# Shaping a minibinder for a MaoC domain dehydratase

The starting design is a 64-residue minibinder with no well-defined predicted position on its target, a MaoC domain protein dehydratase from Planctomycetia. All structures and binding effects described here are computed, not measured.

Target sequence: MGRKRMVATLGYEELEPGDEWESPGRTITEADVVQFAGVSGDFNPLHLDHDFARAGAFGRPVAHGLLGLAVASGLAAHAPKVATQAFLAIESWRFVKPIPFGQTVRLLNRVQEVQPQARGRRARVVWSRRLVGPDGELFQEGMVATLVASCASLTASGSEGRDSDKS

Starting design: MKIFMKGVYLELKDDKVTIRVKNGKELTGDYEDSDAIFDALNVSEKEKEFYGNLLLDQYIYENQ

Computed backbone of the complex, before any changes:
Amino acid sequence: MGRKRMVATLGYEELEPGDEWESPGRTITEADVVQFAGVSGDFNPLHLDHDFARAGAFGRPVAHGLLGLAVASGLAAHAPKVATQAFLAIESWRFVKPIPFGQTVRLLNRVQEVQPQARGRRARVVWSRRLVGPDGELFQEGMVATLVASCASLTASGSEGRDSDKS
Amino acid sequence: MKIFMKGVYLELKDDKVTIRVKNGKELTGDYEDSDAIFDALNVSEKEKEFYGNLLLDQYIYENQ
Repeated sequence: MGRKRMVATLGYEELEPGDEWESPGRTITEADVVQFAGVSGDFNPLHLDHDFARAGAFGRPVAHGLLGLAVASGLAAHAPKVATQAFLAIESWRFVKPIPFGQTVRLLNRVQEVQPQARGRRARVVWSRRLVGPDGELFQEGMVATLVASCASLTASGSEGRDSDKS
Repeated sequence: MKIFMKGVYLELKDDKVTIRVKNGKELTGDYEDSDAIFDALNVSEKEKEFYGNLLLDQYIYENQ
């Protein structure tokens, strides 16, 4: 029996507090750190100078804290796949433990709150997020808020690869 | 990939799917047999459509 081919992007009505996803894993590499340094302008030797970092508090080079947050946001894109209209806020974020090069992480993403707006056309959704290692070791955690479209908005604006009649 | 929504647990790993419903009953089988697994768990047709679409989306994503 074939599974129905539909847009699987969730609207806010399909989310309830306590709903939770675990993302696939992602390994953070030195290449990621070098790219993030280039994009961010943060060339702190803690991340890039192995001799400096080895002599420091962590005994090895570590990823930027904000790279961890960026990776968590990327992992959230399909855990779950929702109709995100905007990234509204980082309500809180804690950098619990530095991420060494070669560390695999995954996101635990839980719906904390759903607050409909604009006569139900969209909602402010608060997510509880934890960036963890394979053994459940906690690296980062916090709360973020996004704006998520309704299911009705997805149906009205969705495309299944047909004409571009949405102008 | 693991999903827990509305008391229903879905897991997709190595083309195997595990589904656990609210009453705690859990079945594992091949992804291709998902409809039969849902039927054995006595989920409604509406729920089967909803969760089946979530599984399909993840299956496509993981097999790109």

Every substitution is in the binder and is made on the current lead, the best design so far.

## Trial 1

Problem: What happens with Met5→His in the first strand and Glu49→Trp in the second helix? Neither original residue has a reliable target contact.

Solution: The modelled interaction is essentially unchanged. The binder still finds no definite position, and the starting design remains the current lead.

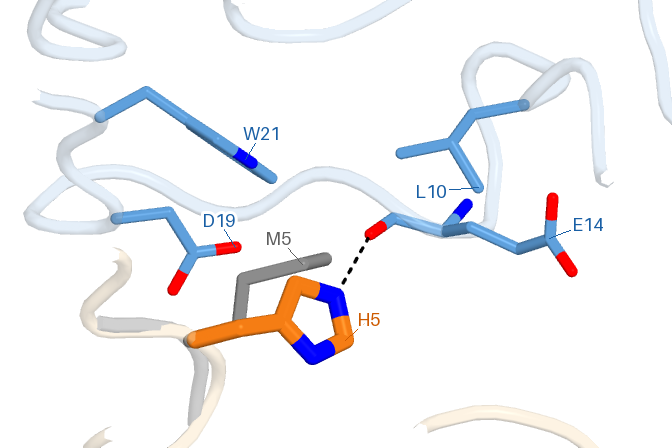
Close-up of Met5→His with target Leu10, Glu14, Asp19 and Trp21, showing the old side chain in gray, the new one in orange and target residues in blue. Only one of the repeated predictions is pictured each time, with dashes for its possible hydrogen bonds; some don't hold up in repeat predictions, and the text doesn't count them.

## Trial 2

Problem: How does Met5→His fare alongside Asp57→Glu, which lengthens an acidic side chain in the second helix? Neither site has a known partner.

Solution: Predicted stability stays about level. No clear binding arrangement emerges, and the pair is set aside.

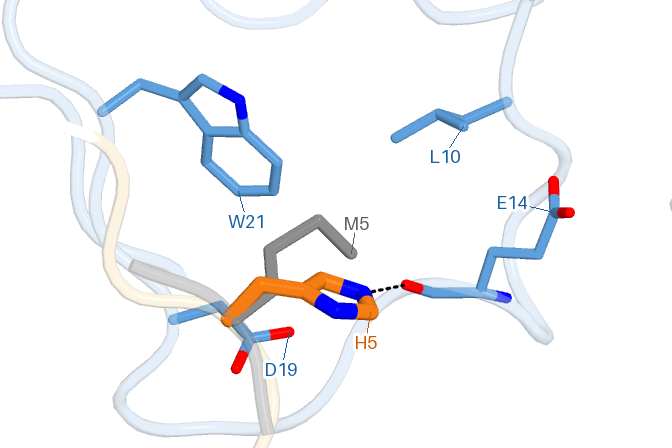
Met5→His, shown with target Leu10, Glu14, Asp19 and Trp21.

## Trial 3

Problem: What follows from Phe50→Tyr and Leu54→Met, at two hydrophobic positions of the second helix with no established contacts?

Solution: The pair is predicted to destabilize the complex and is dropped. The binder's placement remains uncertain, so contacts cannot explain why.

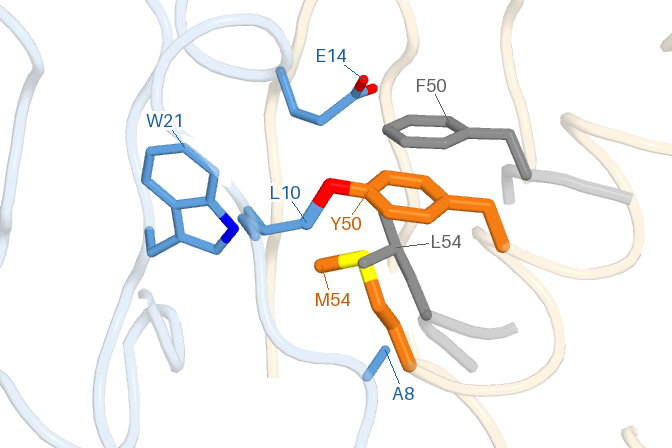
Phe50→Tyr and Leu54→Met, with target Ala8, Leu10, Glu14 and Trp21.

## Trial 4

Problem: Met1→Phe and Met5→Tyr put aromatic rings in place of flexible first-strand side chains that have no assigned partners. What is the effect?

Solution: The modelled interaction gets weaker. There is no dependable interface to show which ring is responsible, and neither is kept.

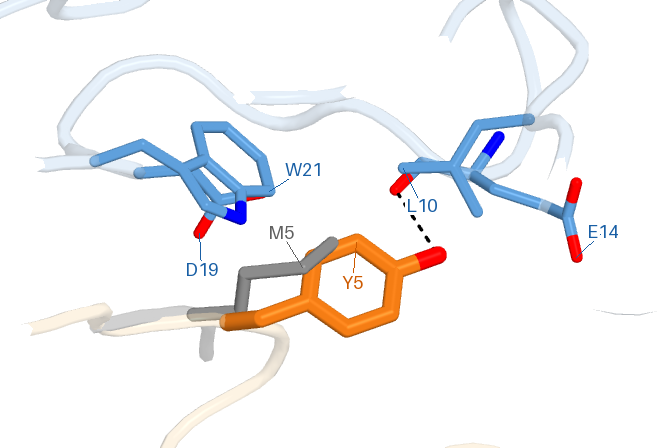
Met5→Tyr, shown with target Leu10, Glu14, Asp19 and Trp21.

## Trial 5

Problem: Phe4→Lys adds a positive charge to the first strand, and Asp57→Met removes a negative one from the second helix. Neither old residue has a definite contact. How does the complex respond?

Solution: It is predicted to lose stability. With the binder still unplaced, the cause is unclear, and the starting design stays.

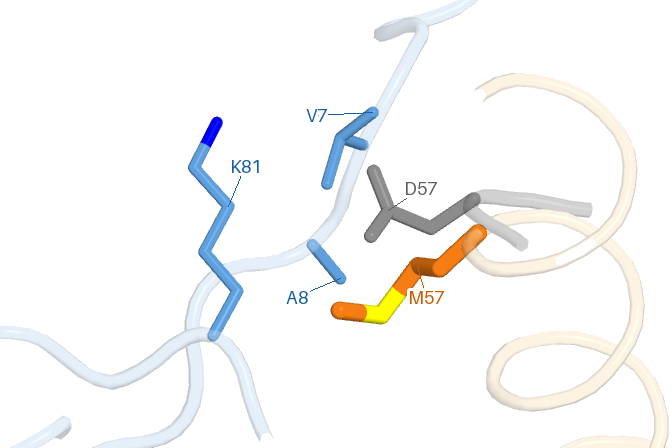
Asp57→Met, with target Val7, Ala8 and Lys81.

## Trial 6

Problem: What do Met5→Leu in the first strand and Leu56→Ile in the second helix do? Both keep hydrophobic character at sites with no known contacts.

Solution: The modelled interaction holds about steady, so neither is kept. Leu5 does lie against target Leu10 and Asp19, while Ile56 finds no consistent partner.

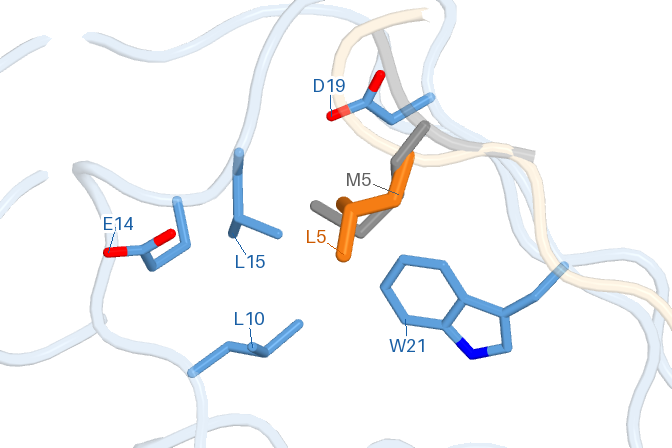
Met5→Leu, with target Leu10, Glu14, Leu15, Asp19 and Trp21.

## Trial 7

Problem: What comes of Lys2→Trp in the first strand and Leu56→Gln in the second helix, where neither old residue has a settled contact?

Solution: The pair is predicted to stabilize the complex and becomes the current lead. Trp2 rests against target Glu20, Trp21, Glu22 and Leu108, and hydrogen-bonds to Glu22, including backbone to backbone. Gln56 only grazes target Lys4.

The broad indole ring probably helps hold the binder's strand alongside the target's, where backbone groups can pair as in a β-sheet. That makes Trp2 the likelier contributor, though it is not tested alone.

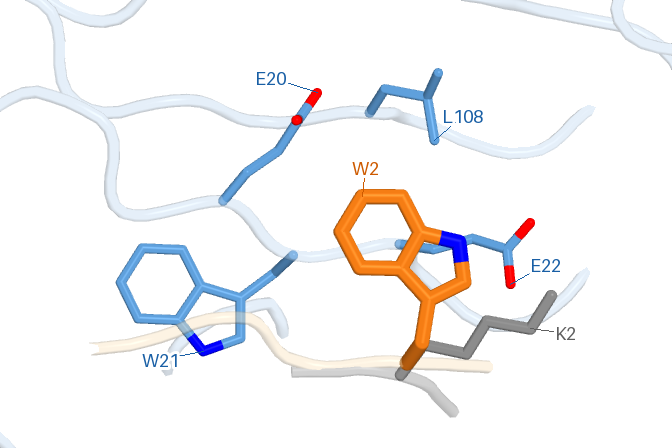
Lys2→Trp, with target Glu20, Trp21, Glu22 and Leu108.

## Trial 8

Problem: Binder Phe4 shares a backbone hydrogen bond with target Glu20, and Met5 nestles against target Leu10, Asp19 and Trp21. What do Phe4→Asn and Met5→His change?

Solution: Predicted stability hardly moves, and the current lead stays. Asn4 keeps the backbone bond, which needs no particular side chain. His5 retains Asp19 and Trp21 but leaves Leu10. It hydrogen-bonds to the backbone of target Glu14, while binder Lys6 loses its bond there. The gains and losses may roughly cancel.

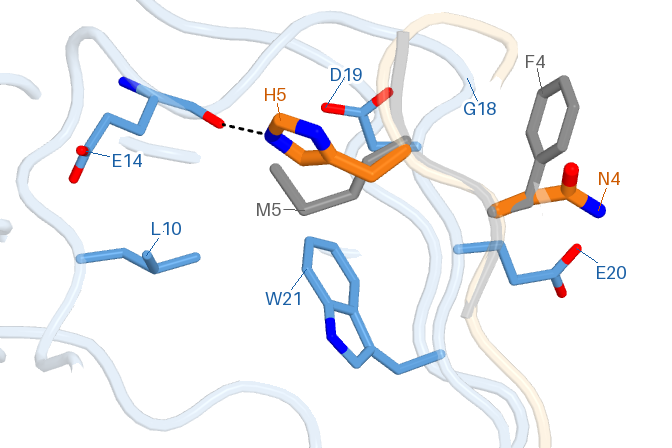
Met5→His and Phe4→Asn, with target Leu10, Glu14, Gly18, Asp19, Glu20 and Trp21.

## Trial 9

Problem: What about Met5→Gln with Gln56→Leu? Met5 sits among target Leu10, Asp19 and Trp21, while Gln56 just brushes target Lys4.

Solution: The modelled interaction gets much weaker, and both are discarded. The binder no longer has a definite position. A flexible polar amide may be a poor match for Leu10 and Trp21, but restoring Leu56 could also contribute.

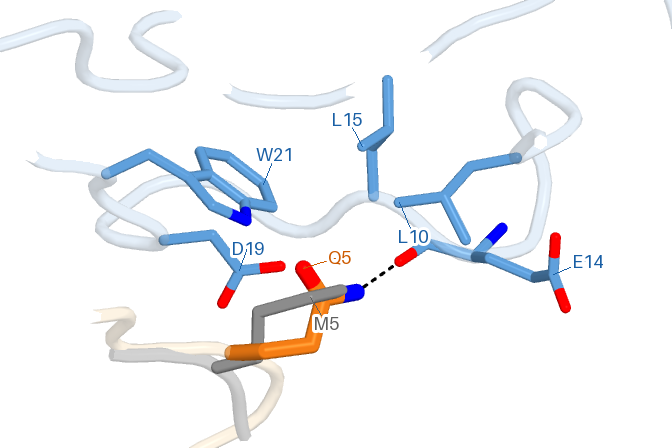
Met5→Gln, with target Leu10, Glu14, Leu15, Asp19 and Trp21.

## Trial 10

Problem: Binder Met5 and Leu54, in the first strand and second helix, both touch target Leu10, and Met5 also meets Asp19 and Trp21. How do Met5→Phe and Leu54→Gln fare?

Solution: They are predicted to destabilize the complex sharply and are not kept. The binder's placement dissolves. Phenylalanine may be too bulky for methionine's space, or glutamine too polar beside Leu10.

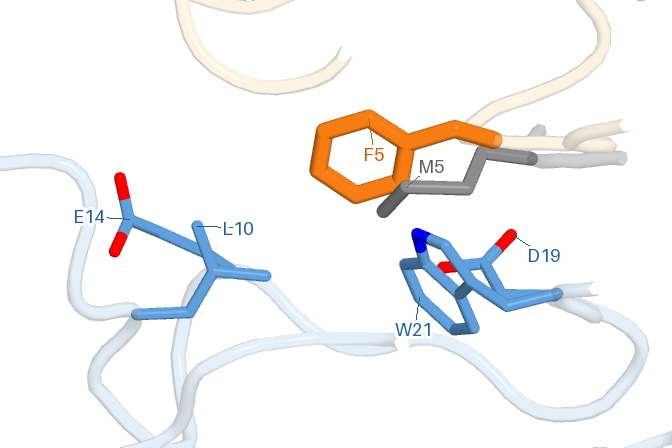
Met5→Phe, with target Leu10, Glu14, Asp19 and Trp21.

## Trial 11

Problem: In the second helix, Phe50 leans on target Leu10 and Ile60 skims target Lys4. What results from Phe50→Tyr and Ile60→Val?

Solution: A large loss of stability is predicted, so the current lead stands. The variant has no reliable interface. Both pairs containing Tyr50 have fared worse, suggesting that its hydroxyl is unwelcome near Leu10, although neither isolates it.

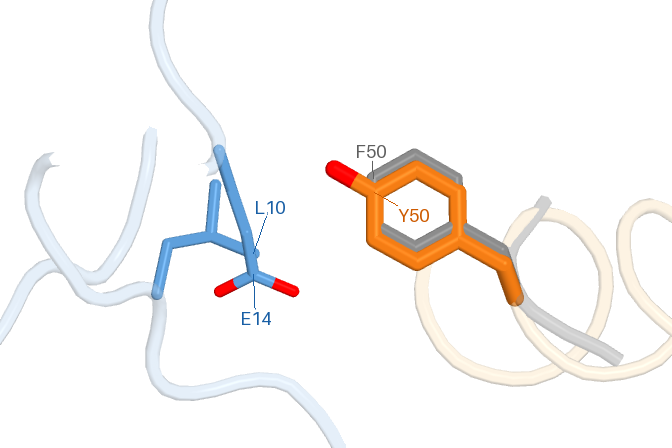
Phe50→Tyr, with the variant laid onto the earlier design's pose and target Leu10 and Glu14 drawn.

## Trial 12

Problem: Also in the second helix, Asp57 forms a salt bridge with target Lys4 and touches Ala8, while Gln58 hydrogen-bonds to the backbone of target His78. What do Asp57→Ser and Gln58→Leu bring?

Solution: The modelled interaction gets stronger, and this is the new current lead. Ser57 lightly touches target Val7, Ala8 and Pro80, and Leu58 meets Ala79. Binder Ile3 and Leu54 now reach target Pro80, and binder Met1 reaches Pro24. Meanwhile, Trp2 leaves target Leu108, and binder Lys6 loses its bond to the Glu14 backbone.

A small, uncharged residue and a hydrophobic neighbor may let the helix settle against these largely nonpolar loops, outweighing the lost polar bonds.

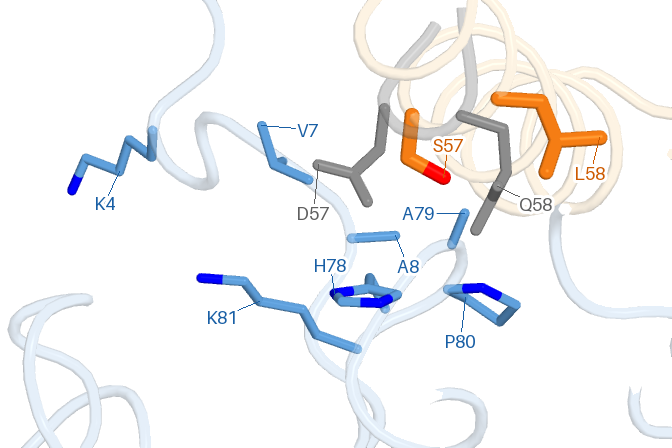
Asp57→Ser and Gln58→Leu, with target Lys4, Val7, Ala8, His78, Ala79, Pro80 and Lys81.

## Trial 13

Problem: Gln56 now makes only glancing contact with target Met6, and Tyr61, farther along the helix, lies against target Pro24, His78 and Ala79. What is the effect of Gln56→Trp and Tyr61→Asn?

Solution: Together they are predicted to stabilize the complex, and both carry forward. Trp56 spreads across target Arg5, Met6 and Val7. Asn61 keeps Pro24 and hydrogen-bonds to the Ala79 backbone.

Elsewhere, binder Tyr31 gains a hydrogen bond to target Arg5, Met1 reaches target Glu22, and Trp2 adds a backbone hydrogen bond to Glu22. Leu54 parts from target Leu10, and Leu58 from Ala79. Tryptophan's broad face probably suits the target's N-terminal loop, while a short amide suits the backbone at Ala79.

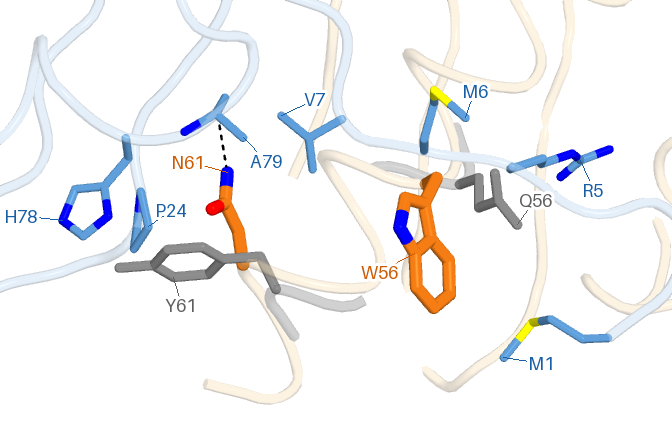
Tyr61→Asn and Gln56→Trp, with target Met1, Arg5, Met6, Val7, Pro24, His78 and Ala79.

## Trial 14

Problem: What happens with Gly52→Gln and Tyr59→Val in the second helix? Gly52 only just reaches target Arg5, and Tyr59 has no lasting target contact.

Solution: The modelled interaction gets weaker, and the pair is dropped. Neither new residue engages the target consistently. Target Arg5 loses its hydrogen bonds to binder Tyr31 and Ser34 and its salt bridge with Asp35. A side chain at position 52 may crowd the arginine out, though Val59 could act indirectly.

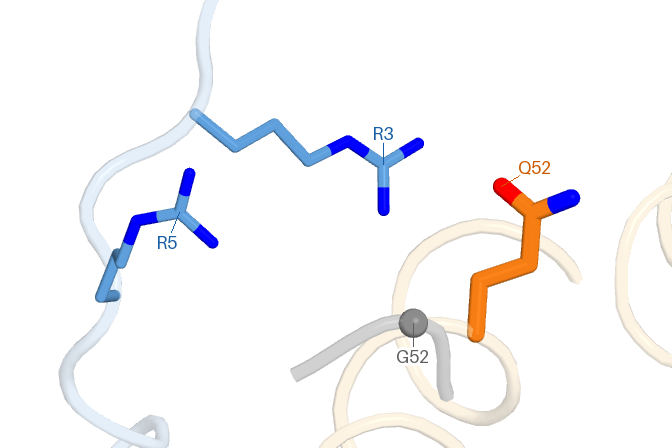
Gly52→Gln, with target Arg3 and Arg5.

## Trial 15

Problem: Binder Leu54 touches target Pro80, and Ser57 tucks against Ala79 and Pro80. How does the interface take the larger side chains of Leu54→Phe and Ser57→Leu?

Solution: The complex is predicted to be far less stable, so neither stays. Phe54 meets target Leu10 instead, and Leu57 merely brushes His78. In the first strand, Met1 loses target Glu22, Trp2 loses Trp21, and Ile3 loses Pro80. Extra bulk near Pro80 plausibly pries the helix away and disturbs the strand too.

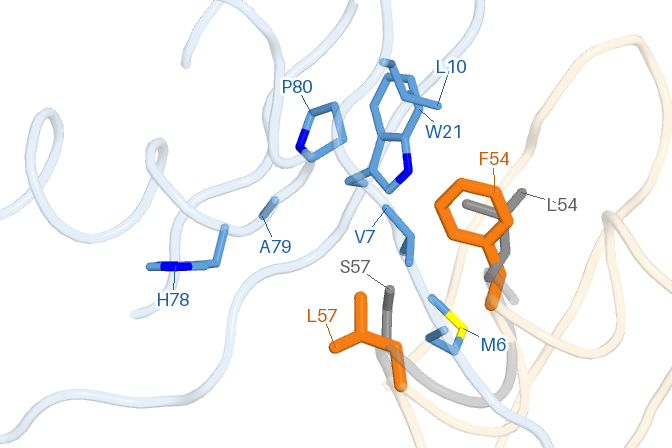
Ser57→Leu and Leu54→Phe, with target Met6, Val7, Leu10, Trp21, His78, Ala79 and Pro80.

## Trial 16

Problem: What do Met5→Thr and Trp56→Gln do? Met5 contacts target Leu10, Asp19 and Trp21, and Trp56 covers target Arg5, Met6 and Val7.

Solution: They are predicted to destabilize the complex and are set aside. Thr5 touches and hydrogen-bonds to Asp19 but misses Leu10 and Trp21, while Gln56 retains only Arg5. Binder Phe50 also leaves target Leu10, and Met1 shifts from target Glu22 to Ser23.

Binder Lys6 gains a hydrogen bond to the target's Glu14 backbone and a salt bridge with Glu16. These polar gains apparently cannot replace the lost hydrophobic contact.

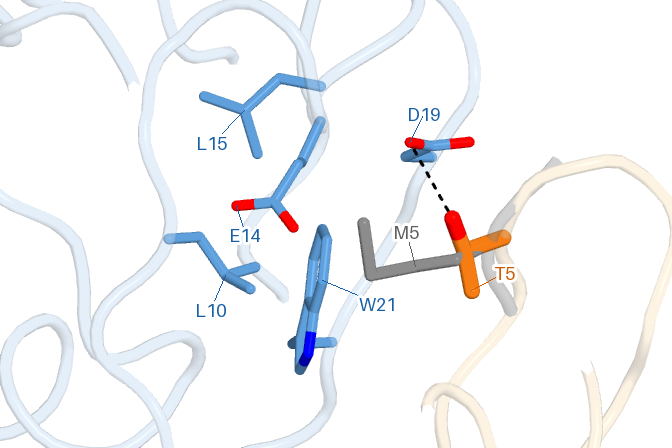
Met5→Thr, with target Leu10, Glu14, Leu15, Asp19 and Trp21.

## Trial 17

Problem: How does Met5→Thr combine with Phe4→Lys? Phe4 pairs with the backbone of target Glu20, and Met5 lies against Leu10, Asp19 and Trp21.

Solution: The modelled interaction gets far weaker, and the current lead is retained. Binder Lys4 preserves the backbone pairing but forms no salt bridge with the nearby acidic residues. Thr5 keeps only a hydrogen bond to Asp19.

Binder Met1 again moves from target Glu22 to Ser23, Trp2 loses a backbone hydrogen bond to Glu22, and Lys6 trades packing against target Glu14 for a bond to its backbone. Threonine seems too short to reach Leu10 and Trp21, and lysine may add a cost that the contacts do not explain.

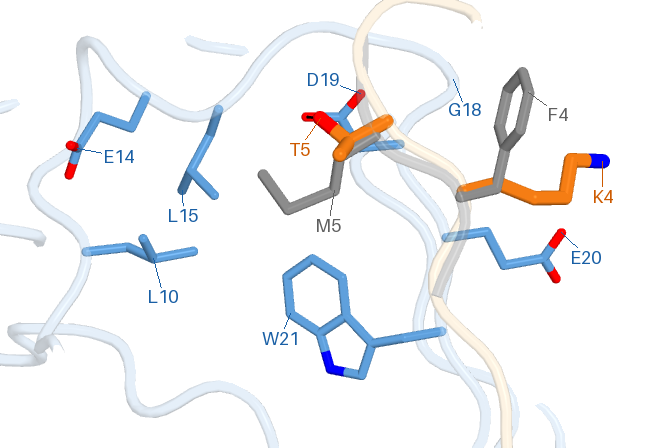
Met5→Thr and Phe4→Lys, with target Leu10, Glu14, Leu15, Gly18, Asp19, Glu20 and Trp21.

## What the target wants

The best design comes from trial 13 and differs from the start by Lys2→Trp, Leu56→Trp, Asp57→Ser, Gln58→Leu and Tyr61→Asn. It is predicted to form a far more stable complex, with a well-defined interface.

Final design: MWIFMKGVYLELKDDKVTIRVKNGKELTGDYEDSDAIFDALNVSEKEKEFYGNLLWSLYINENQ

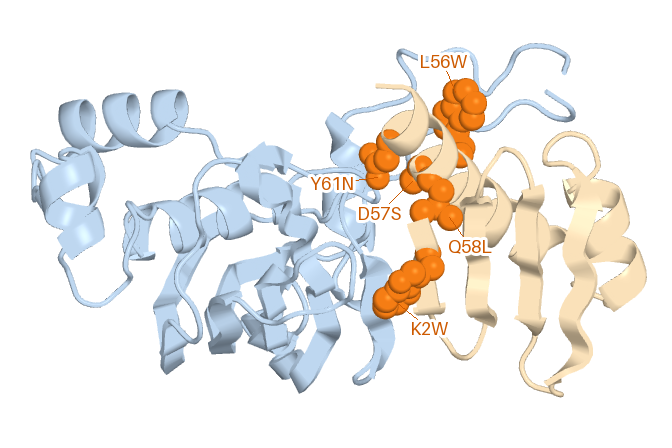
The whole final complex, with the target in pale blue, the binder in pale orange and side chains that differ from the start as orange spheres.

The predictions favor a binder strand that pairs with the target's backbone at Glu20 and Glu22, through binder positions 4 and 2. A large aromatic, Trp2, lies over that target strand. Ile3 and Met5 supply hydrophobic contact with target Trp21, and methionine's long, flexible chain also reaches Leu10. Histidine at position 5 is tolerated when paired with Asn4.

Along the second helix, they favor nonpolar Phe50 beside target Leu10, Trp56 across the N-terminal loop, and moderately sized Leu54 with small Ser57 at target Pro80. Asn61 offers a short amide to the target's Ala79 backbone, whereas Leu58 ends with no clear contact. Binder Tyr31, Ser34 and Asp35 give target Arg5 polar and acidic partners, and Gly52 may leave it room.

The predictions disfavor added bulk at binder positions 52, 54 and 57, tyrosine at 50, lysine at 4, and threonine, glutamine, phenylalanine or tyrosine at 5. Because every substitution comes in a pair, these preferences are inferences. Overall, the models favor backbone pairing and well-fitted hydrophobic contact over extra polar bonds won at their expense.